The target is Stalk-specific protein B from Dictyostelium discoideum.

Target sequence: SFPYQCGPYSCQFGQVCRIDNGVSNCIPINDCHEVSLSTKVVGTWVDGSRGNKRFTQYDITITNNLNTNIKQIYIATDYTLRLRDHSNNSIWNVNLLPNGILTLPSYQPSINAHASFTFGLIIEGTQPANLNVLSVSF

Starting nanobody, numbered sequentially rather than by an antibody scheme: EVQLLESGGGEVQPGGSLRLSCAASGFTLSRYLMSWYRQAPGKQREWVSEIFPGGNTNYAESVKGRFTISRDNAKNTLYLQMSSLRAEDTAVYYCAKPGYEPDEVGDTHWGQGTLVTVKP

Structure prediction before any mutation:
Amino acid sequence: SFPYQCGPYSCQFGQVCRIDNGVSNCIPINDCHEVSLSTKVVGTWVDGSRGNKRFTQYDITITNNLNTNIKQIYIATDYTLRLRDHSNNSIWNVNLLPNGILTLPSYQPSINAHASFTFGLIIEGTQPANLNVLSVSF
Amino acid sequence: EVQLLESGGGEVQPGGSLRLSCAASGFTLSRYLMSWYRQAPGKQREWVSEIFPGGNTNYAESVKGRFTISRDNAKNTLYLQMSSLRAEDTAVYYCAKPGYEPDEVGDTHWGQGTLVTVKP
């Protein structure tokens, strides 16, 4: 949610909290080139045992475009994250916090320079979930 | 080509145990939501259990605490460990992979099934 506290600053909607070695700055989301999110459809299907509901499995890849490690990233979600059965079993390899923010799981403390990290999810329908970087620390 | 081959069925007394296996080929099992279903004589096929790519599992209420789904990624094999079996568990058991569109036309891939009979 916004405003998002970013050190001494309050980031507004459309901004990302960029934390460079402890130095915080709110930047427009379109200027945040340090990290990229990409979404790939793994597949979609109709489940007859669930009332012929349609589900889509996605791979979400976080790419570190920096020459240094990403130490922390937070990704905002919204109502479009229609996880199958409203269940946290339907999202994996990522930590979904109670407030709906995604972050790296405890077994993945960072993303190495120029590396990627992929997590997955299954949602109802074929419309991708809205995922927006909220903050990135490096 | 996607293939699923179930095995491990047989006759068992009430309270007994069986482990079902589903050998998968033509795809990497751990990348997909995988399920077990069963069909008792004269009844519709019903969902039993599932395992997500991340390893999370779900069970039908009727089998919770008695059945355990698992997989061995090195063998590309899905398992269903069944214990405390009851007469109502008698069915043909199928493993299932969702048919991912567009390449698989959205139809579920089923194995041929393996029969489990729990004697009265």

All the structures and outcomes here are computed predictions, and none has been measured in the lab.

## Gly54Asn

The first design makes the mutation Gly54Asn in the binder's CDR2 loop, and predicted affinity falls. Glycine only grazes the target's Trp92, while asparagine rests against it. However, the binder shifts, losing the salt bridge from its Glu50 to target Arg50 and the hydrogen bond from its framework Tyr37 to target Ser49. The added contact may not repay that rearrangement, and the starting design stays.

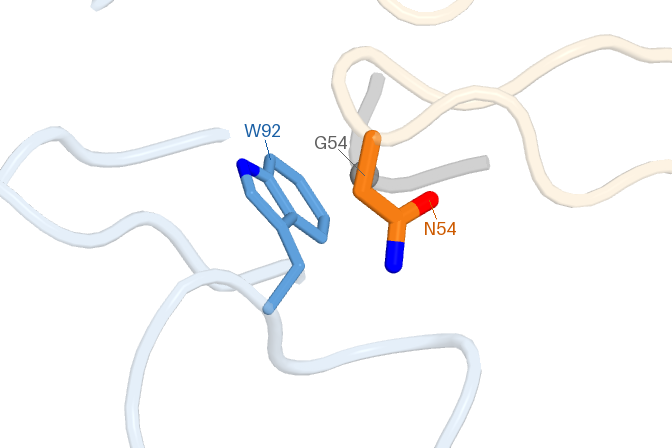
Gly54Asn beside target Trp92, with the old side chain in gray, the new one in orange and target residues in blue. These views use one predicted model apiece and draw its polar contacts as dashes; some don't hold up in repeat predictions, and the text doesn't count them.

## Phe52His

With Phe52His, also in CDR2, the design ranks far worse. Phenylalanine lies against the target's Asn89, Ser90 and Ile122. Histidine is smaller and more polar, so it may cover this partly hydrophobic patch poorly, though there is no reliable model of the mutant complex to check.

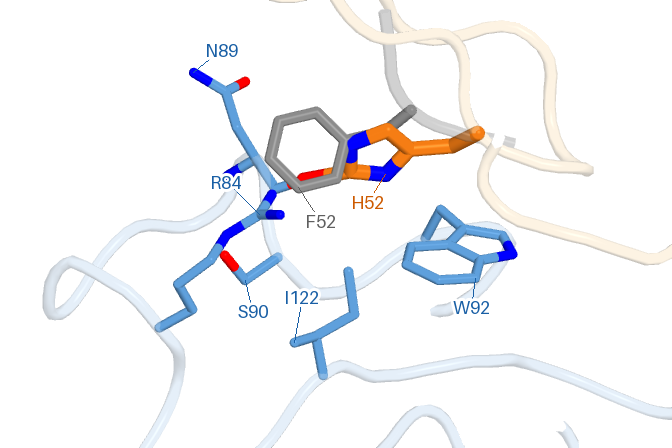
Phe52His among target Arg84, Asn89, Ser90, Trp92 and Ile122.

## Asn56His and Thr57Tyr

Combining Asn56His and Thr57Tyr in CDR2 weakens predicted binding. Both original residues hold target Asn89: Asn56 hydrogen-bonds to its backbone, and Thr57 bonds to it through the binder's backbone. His56 still touches and hydrogen-bonds to Asn89, but Tyr57 makes no lasting contact, and binder Glu50 loses target Arg50. Either mutation could be responsible.

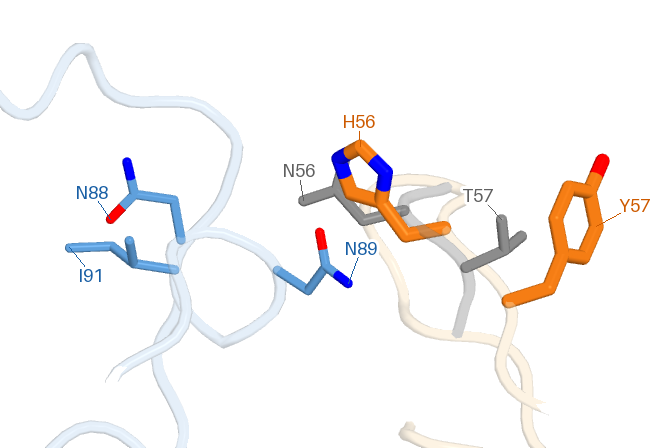
Asn56His and Thr57Tyr next to target Asn88, Asn89 and Ile91.

## Thr57Ser and Tyr100Phe

Thr57Ser in CDR2 and Tyr100Phe in CDR3 are together expected to hurt. Tyr100 lies across the target's Val42, Gly43, Trp45 and Gln57, with a hydrogen bond to Gln57. Phe100, lacking the hydroxyl, has no stable contact, and neighboring Glu101 loses its bonds to target Thr44 and Arg54. The hydroxyl may help seat the loop, but Ser57 also gives up the backbone bond to target Asn89, so the causes cannot be separated.

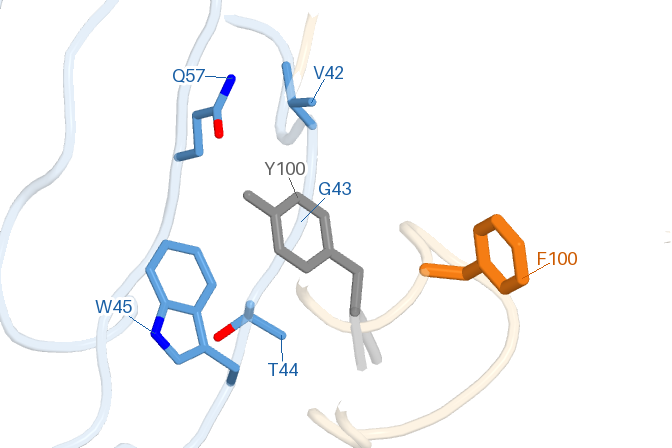
Tyr100Phe with target Val42, Gly43, Thr44, Trp45 and Gln57.

## Pro53Arg and Pro98Asp

This design pairs Pro53Arg in CDR2 with Pro98Asp in CDR3, and it is far inferior by the score. Each proline sits on a target tryptophan, Pro53 on Trp92 and Pro98 on Trp45. Replacing these rigid, nonpolar rings could disturb both packing and loop shape. The mutant cannot be placed reliably on the target, which leaves the cause uncertain.

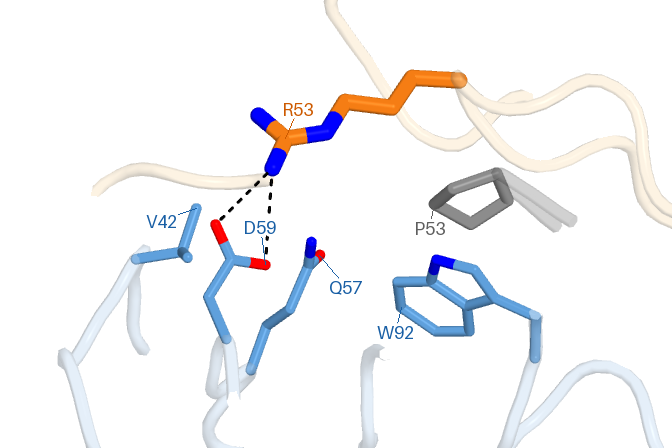
Pro53Arg with target Val42, Gln57, Asp59 and Trp92.

## Arg31Asn and Pro98Ile

After Arg31Asn in CDR1 and Pro98Ile in CDR3, predicted affinity drops. Asn31 keeps the backbone hydrogen bond to target Gln57 but, being neutral, cannot replace arginine's salt bridge with target Asp59. Ile98 touches target Trp45, as proline does. The missing charge pair is a plausible cause, although it is not tested alone and binder Glu50 also parts from target Arg50.

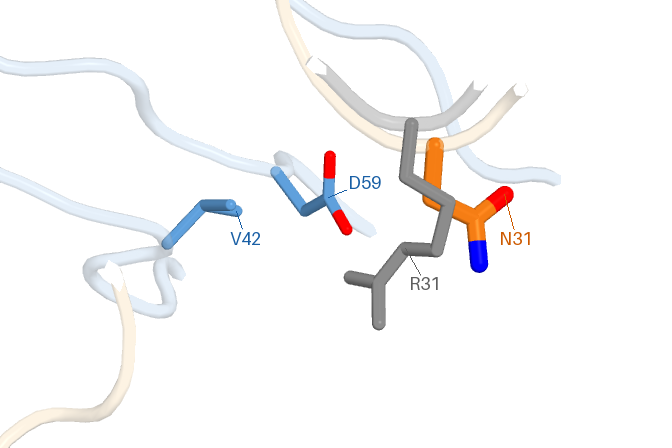
Arg31Asn near target Val42 and Asp59.

## Asn56Phe

The single CDR2 mutation Asn56Phe ranks worse. Phenylalanine still leans on target Asn89, but it has no polar group to take over the hydrogen bond to that residue's backbone. Binder Asn58 loses its bond to Asn89 too. This target loop seems to prefer hydrogen-bonding partners to packing alone.

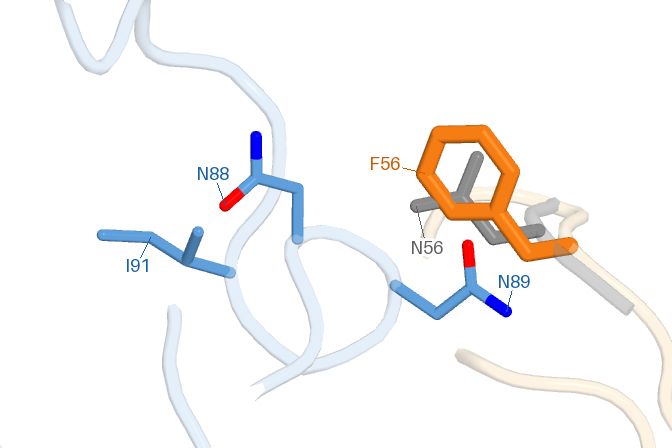
Asn56Phe beside target Asn88, Asn89 and Ile91.

## Pro53Phe

Pro53Phe in CDR2 makes predicted binding much weaker. Proline fits against target Trp92, whereas the phenylalanine design yields no trustworthy bound structure. An aromatic ring can pair well with tryptophan in principle, but this result, alongside the design containing Arg53, suggests that the site needs proline's compact shape or its constraint on the backbone.

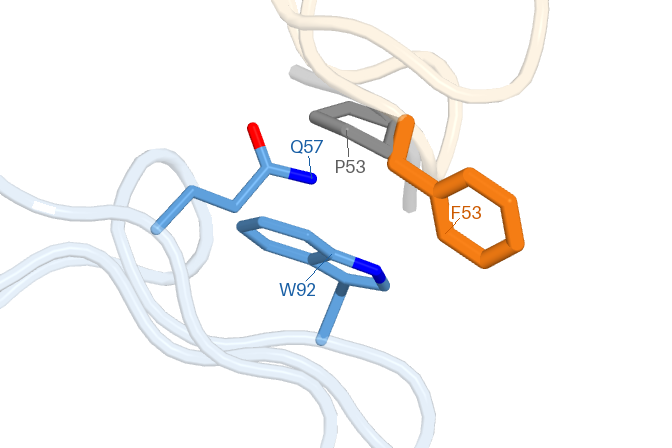
Pro53Phe with target Gln57 and Trp92.

## Asn58Trp

With Asn58Trp in CDR2, predicted affinity falls sharply. Tryptophan exchanges a hydrogen bond to target Asn89 for packing against Ser87 and Asn89. Across the interface, binder Tyr100 loses its contact with target Trp45 and its hydrogen bond to Gln57, so the bulky ring may unsettle the wider fit. The starting nanobody remains the best design so far.

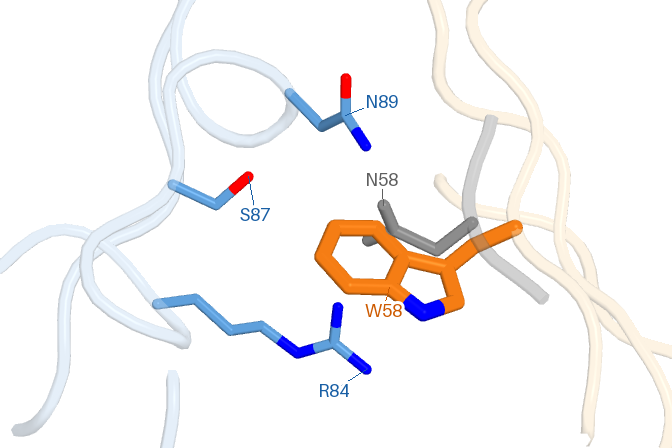
Asn58Trp next to target Arg84, Ser87 and Asn89.

## Pro98Lys and Asp107Glu

Two CDR3 mutations, Pro98Lys and Asp107Glu, give stronger predicted binding. Lys98 preserves proline's contact with target Trp45, probably through its long hydrocarbon stem. Asp107 has no consistent partner, but Glu107, one carbon longer, reaches the target's Thr44 and Trp45 and forms a salt bridge with Arg54.

That reach is an appealing explanation, though neither mutation is isolated. Both carry forward in what is now the best design so far.

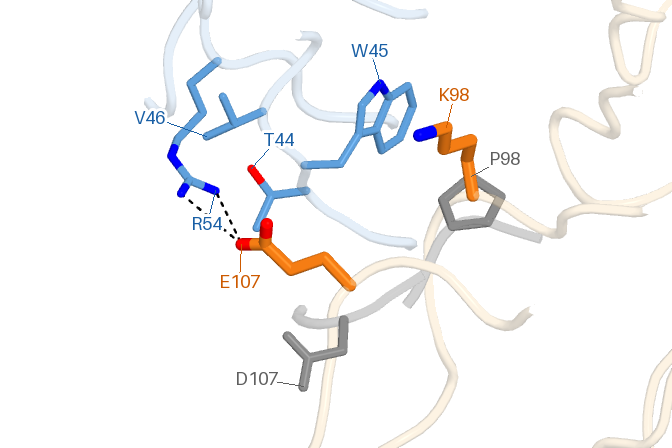
Pro98Lys and Asp107Glu near target Thr44, Trp45, Val46 and Arg54, with the old binder overlaid on the new pose.

## Gly54Asn with the altered CDR3

Gly54Asn returns, now alongside Lys98 and Glu107, and ranks far worse than the best design so far. Asparagine again turns a glancing contact with target Trp92 into a fuller one. This time the binder loses salt bridges from Arg31 to target Asp59 and from Glu50 to target Arg50. In both backgrounds, making room for this side chain appears to cost interactions elsewhere, and Gly54 stays.

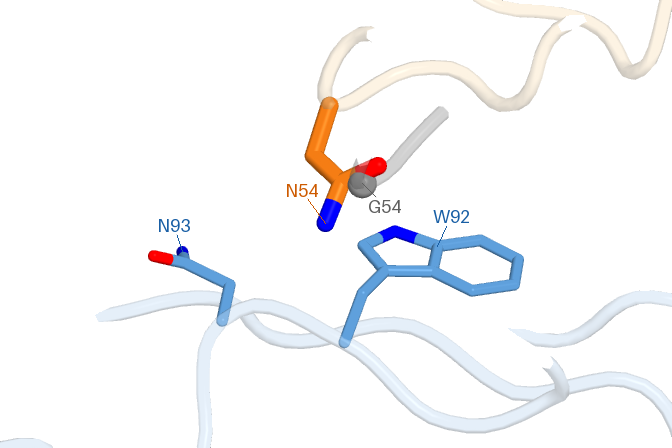
Gly54Asn beside target Trp92 and Asn93.

## Lys98Tyr

Lys98Tyr in CDR3 raises predicted affinity. Where lysine touches only target Trp45, tyrosine lies against both Trp45 and Asp47, and binder Tyr37 regains its hydrogen bond to target Ser49. Some packing elsewhere is lost, but a broad aromatic ring probably suits this surface better than a flexible chain. As the only mutation, Tyr98 earns the credit and joins the best design so far.

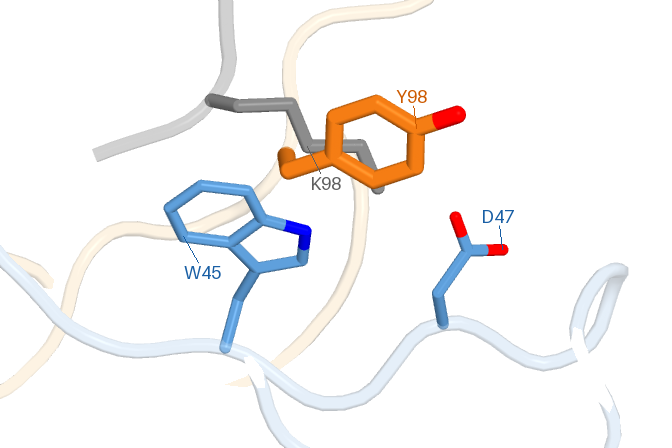
Lys98Tyr with target Trp45 and Asp47.

## Leu29Ile and Phe52Tyr

Adding Leu29Ile in CDR1 and Phe52Tyr in CDR2 leaves predicted binding about the same. Neither residue at position 29 engages the target consistently. Tyr52 adds hydrogen bonds to the target's Arg84 and Ser90 and keeps the packing against Asn89, Ser90 and Ile122, but loses Trp92. Binder Leu33 also slips off target Ile122. Gains and losses may cancel, and this pair is not kept.

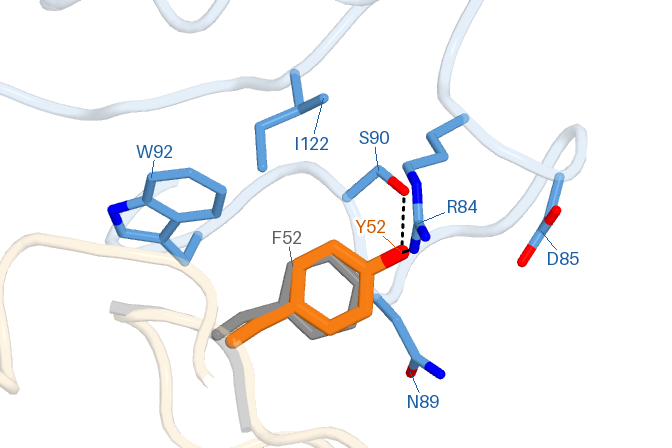
Phe52Tyr among target Arg84, Asp85, Asn89, Ser90, Trp92 and Ile122.

## Phe52Tyr and Val105Asp

When Phe52Tyr comes with Val105Asp in CDR3, the design is superior by the score. Here Tyr52 hydrogen-bonds to target Arg84 while retaining all of phenylalanine's packing partners, including Trp92. Binder Leu33 gains contact with target Trp45, Asn58 bonds to target Asn89, and framework Trp47 replaces Tyr37 against target Ser49.

Position 105 has no persistent contact before or after, so the contacts do not explain its role. Tyr52 is never tested alone, so the gain belongs to the pair, and both are kept.

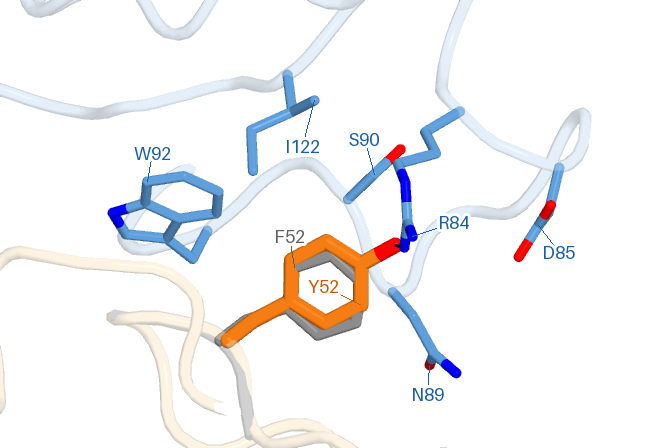
Phe52Tyr in the Val105Asp design, with target Arg84, Asp85, Asn89, Ser90, Trp92 and Ile122.

## What the predictions favor

The best design overall carries Phe52Tyr, Pro98Tyr, Val105Asp and Asp107Glu. It ranks far better than the starting nanobody, and its interface is predicted with confidence.

Final sequence: EVQLLESGGGEVQPGGSLRLSCAASGFTLSRYLMSWYRQAPGKQREWVSEIYPGGNTNYAESVKGRFTISRDNAKNTLYLQMSSLRAEDTAVYYCAKYGYEPDEDGETHWGQGTLVTVKP

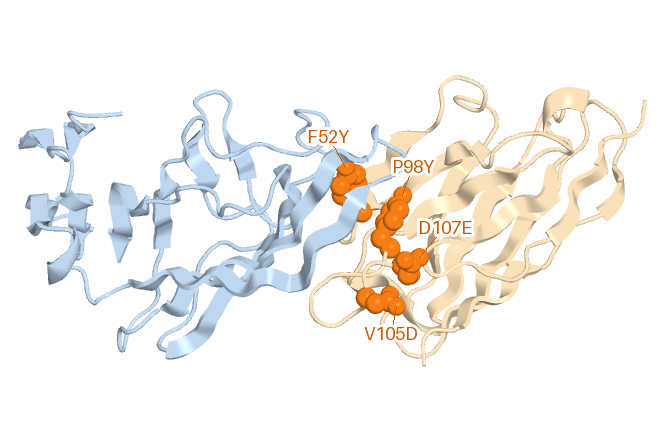
The whole final complex, with the target in pale blue, the binder in pale orange and the side chains that differ from the start as orange spheres.

Along the target's strands, the predictions favor aromatic CDR3 residues flanked by complementary charges. Binder Tyr98 covers target Trp45 and Asp47, while Tyr100 spans target Val42, Gly43 and Trp45 and hydrogen-bonds to Gln57. Binder Leu33 adds nonpolar contact with target Trp45 and Ile122. Around them, a positive Arg31 meets target Asp59, and a negative Glu101 meets target Arg54 while its backbone bonds to target Thr44. Binder Glu107's contacts do not persist in the final model, so its contribution is less certain.

At the target's loops, the models prefer a close-fitting CDR2 rich in polar partners. Position 52 suits phenylalanine or tyrosine, with tyrosine favored alongside Asp105. Compact Pro53 and Gly54 sit by target Trp92, acidic Glu50 pairs with target Arg50 and Arg84, and Asn56, Asn58 and the Thr57 backbone hydrogen-bond to target Asn89.

The predictions argue against histidine at binder position 52, asparagine at 54 and bulky replacements at 53, 56 or 58. Less directly, the paired mutations caution against removing Arg31's charge or Tyr100's hydroxyl. The bond from binder Tyr37 to target Ser49 appears dispensable. Added packing is expected to help most when it leaves the salt bridges and the hydrogen bonds around target Asn89 and Gln57 in place.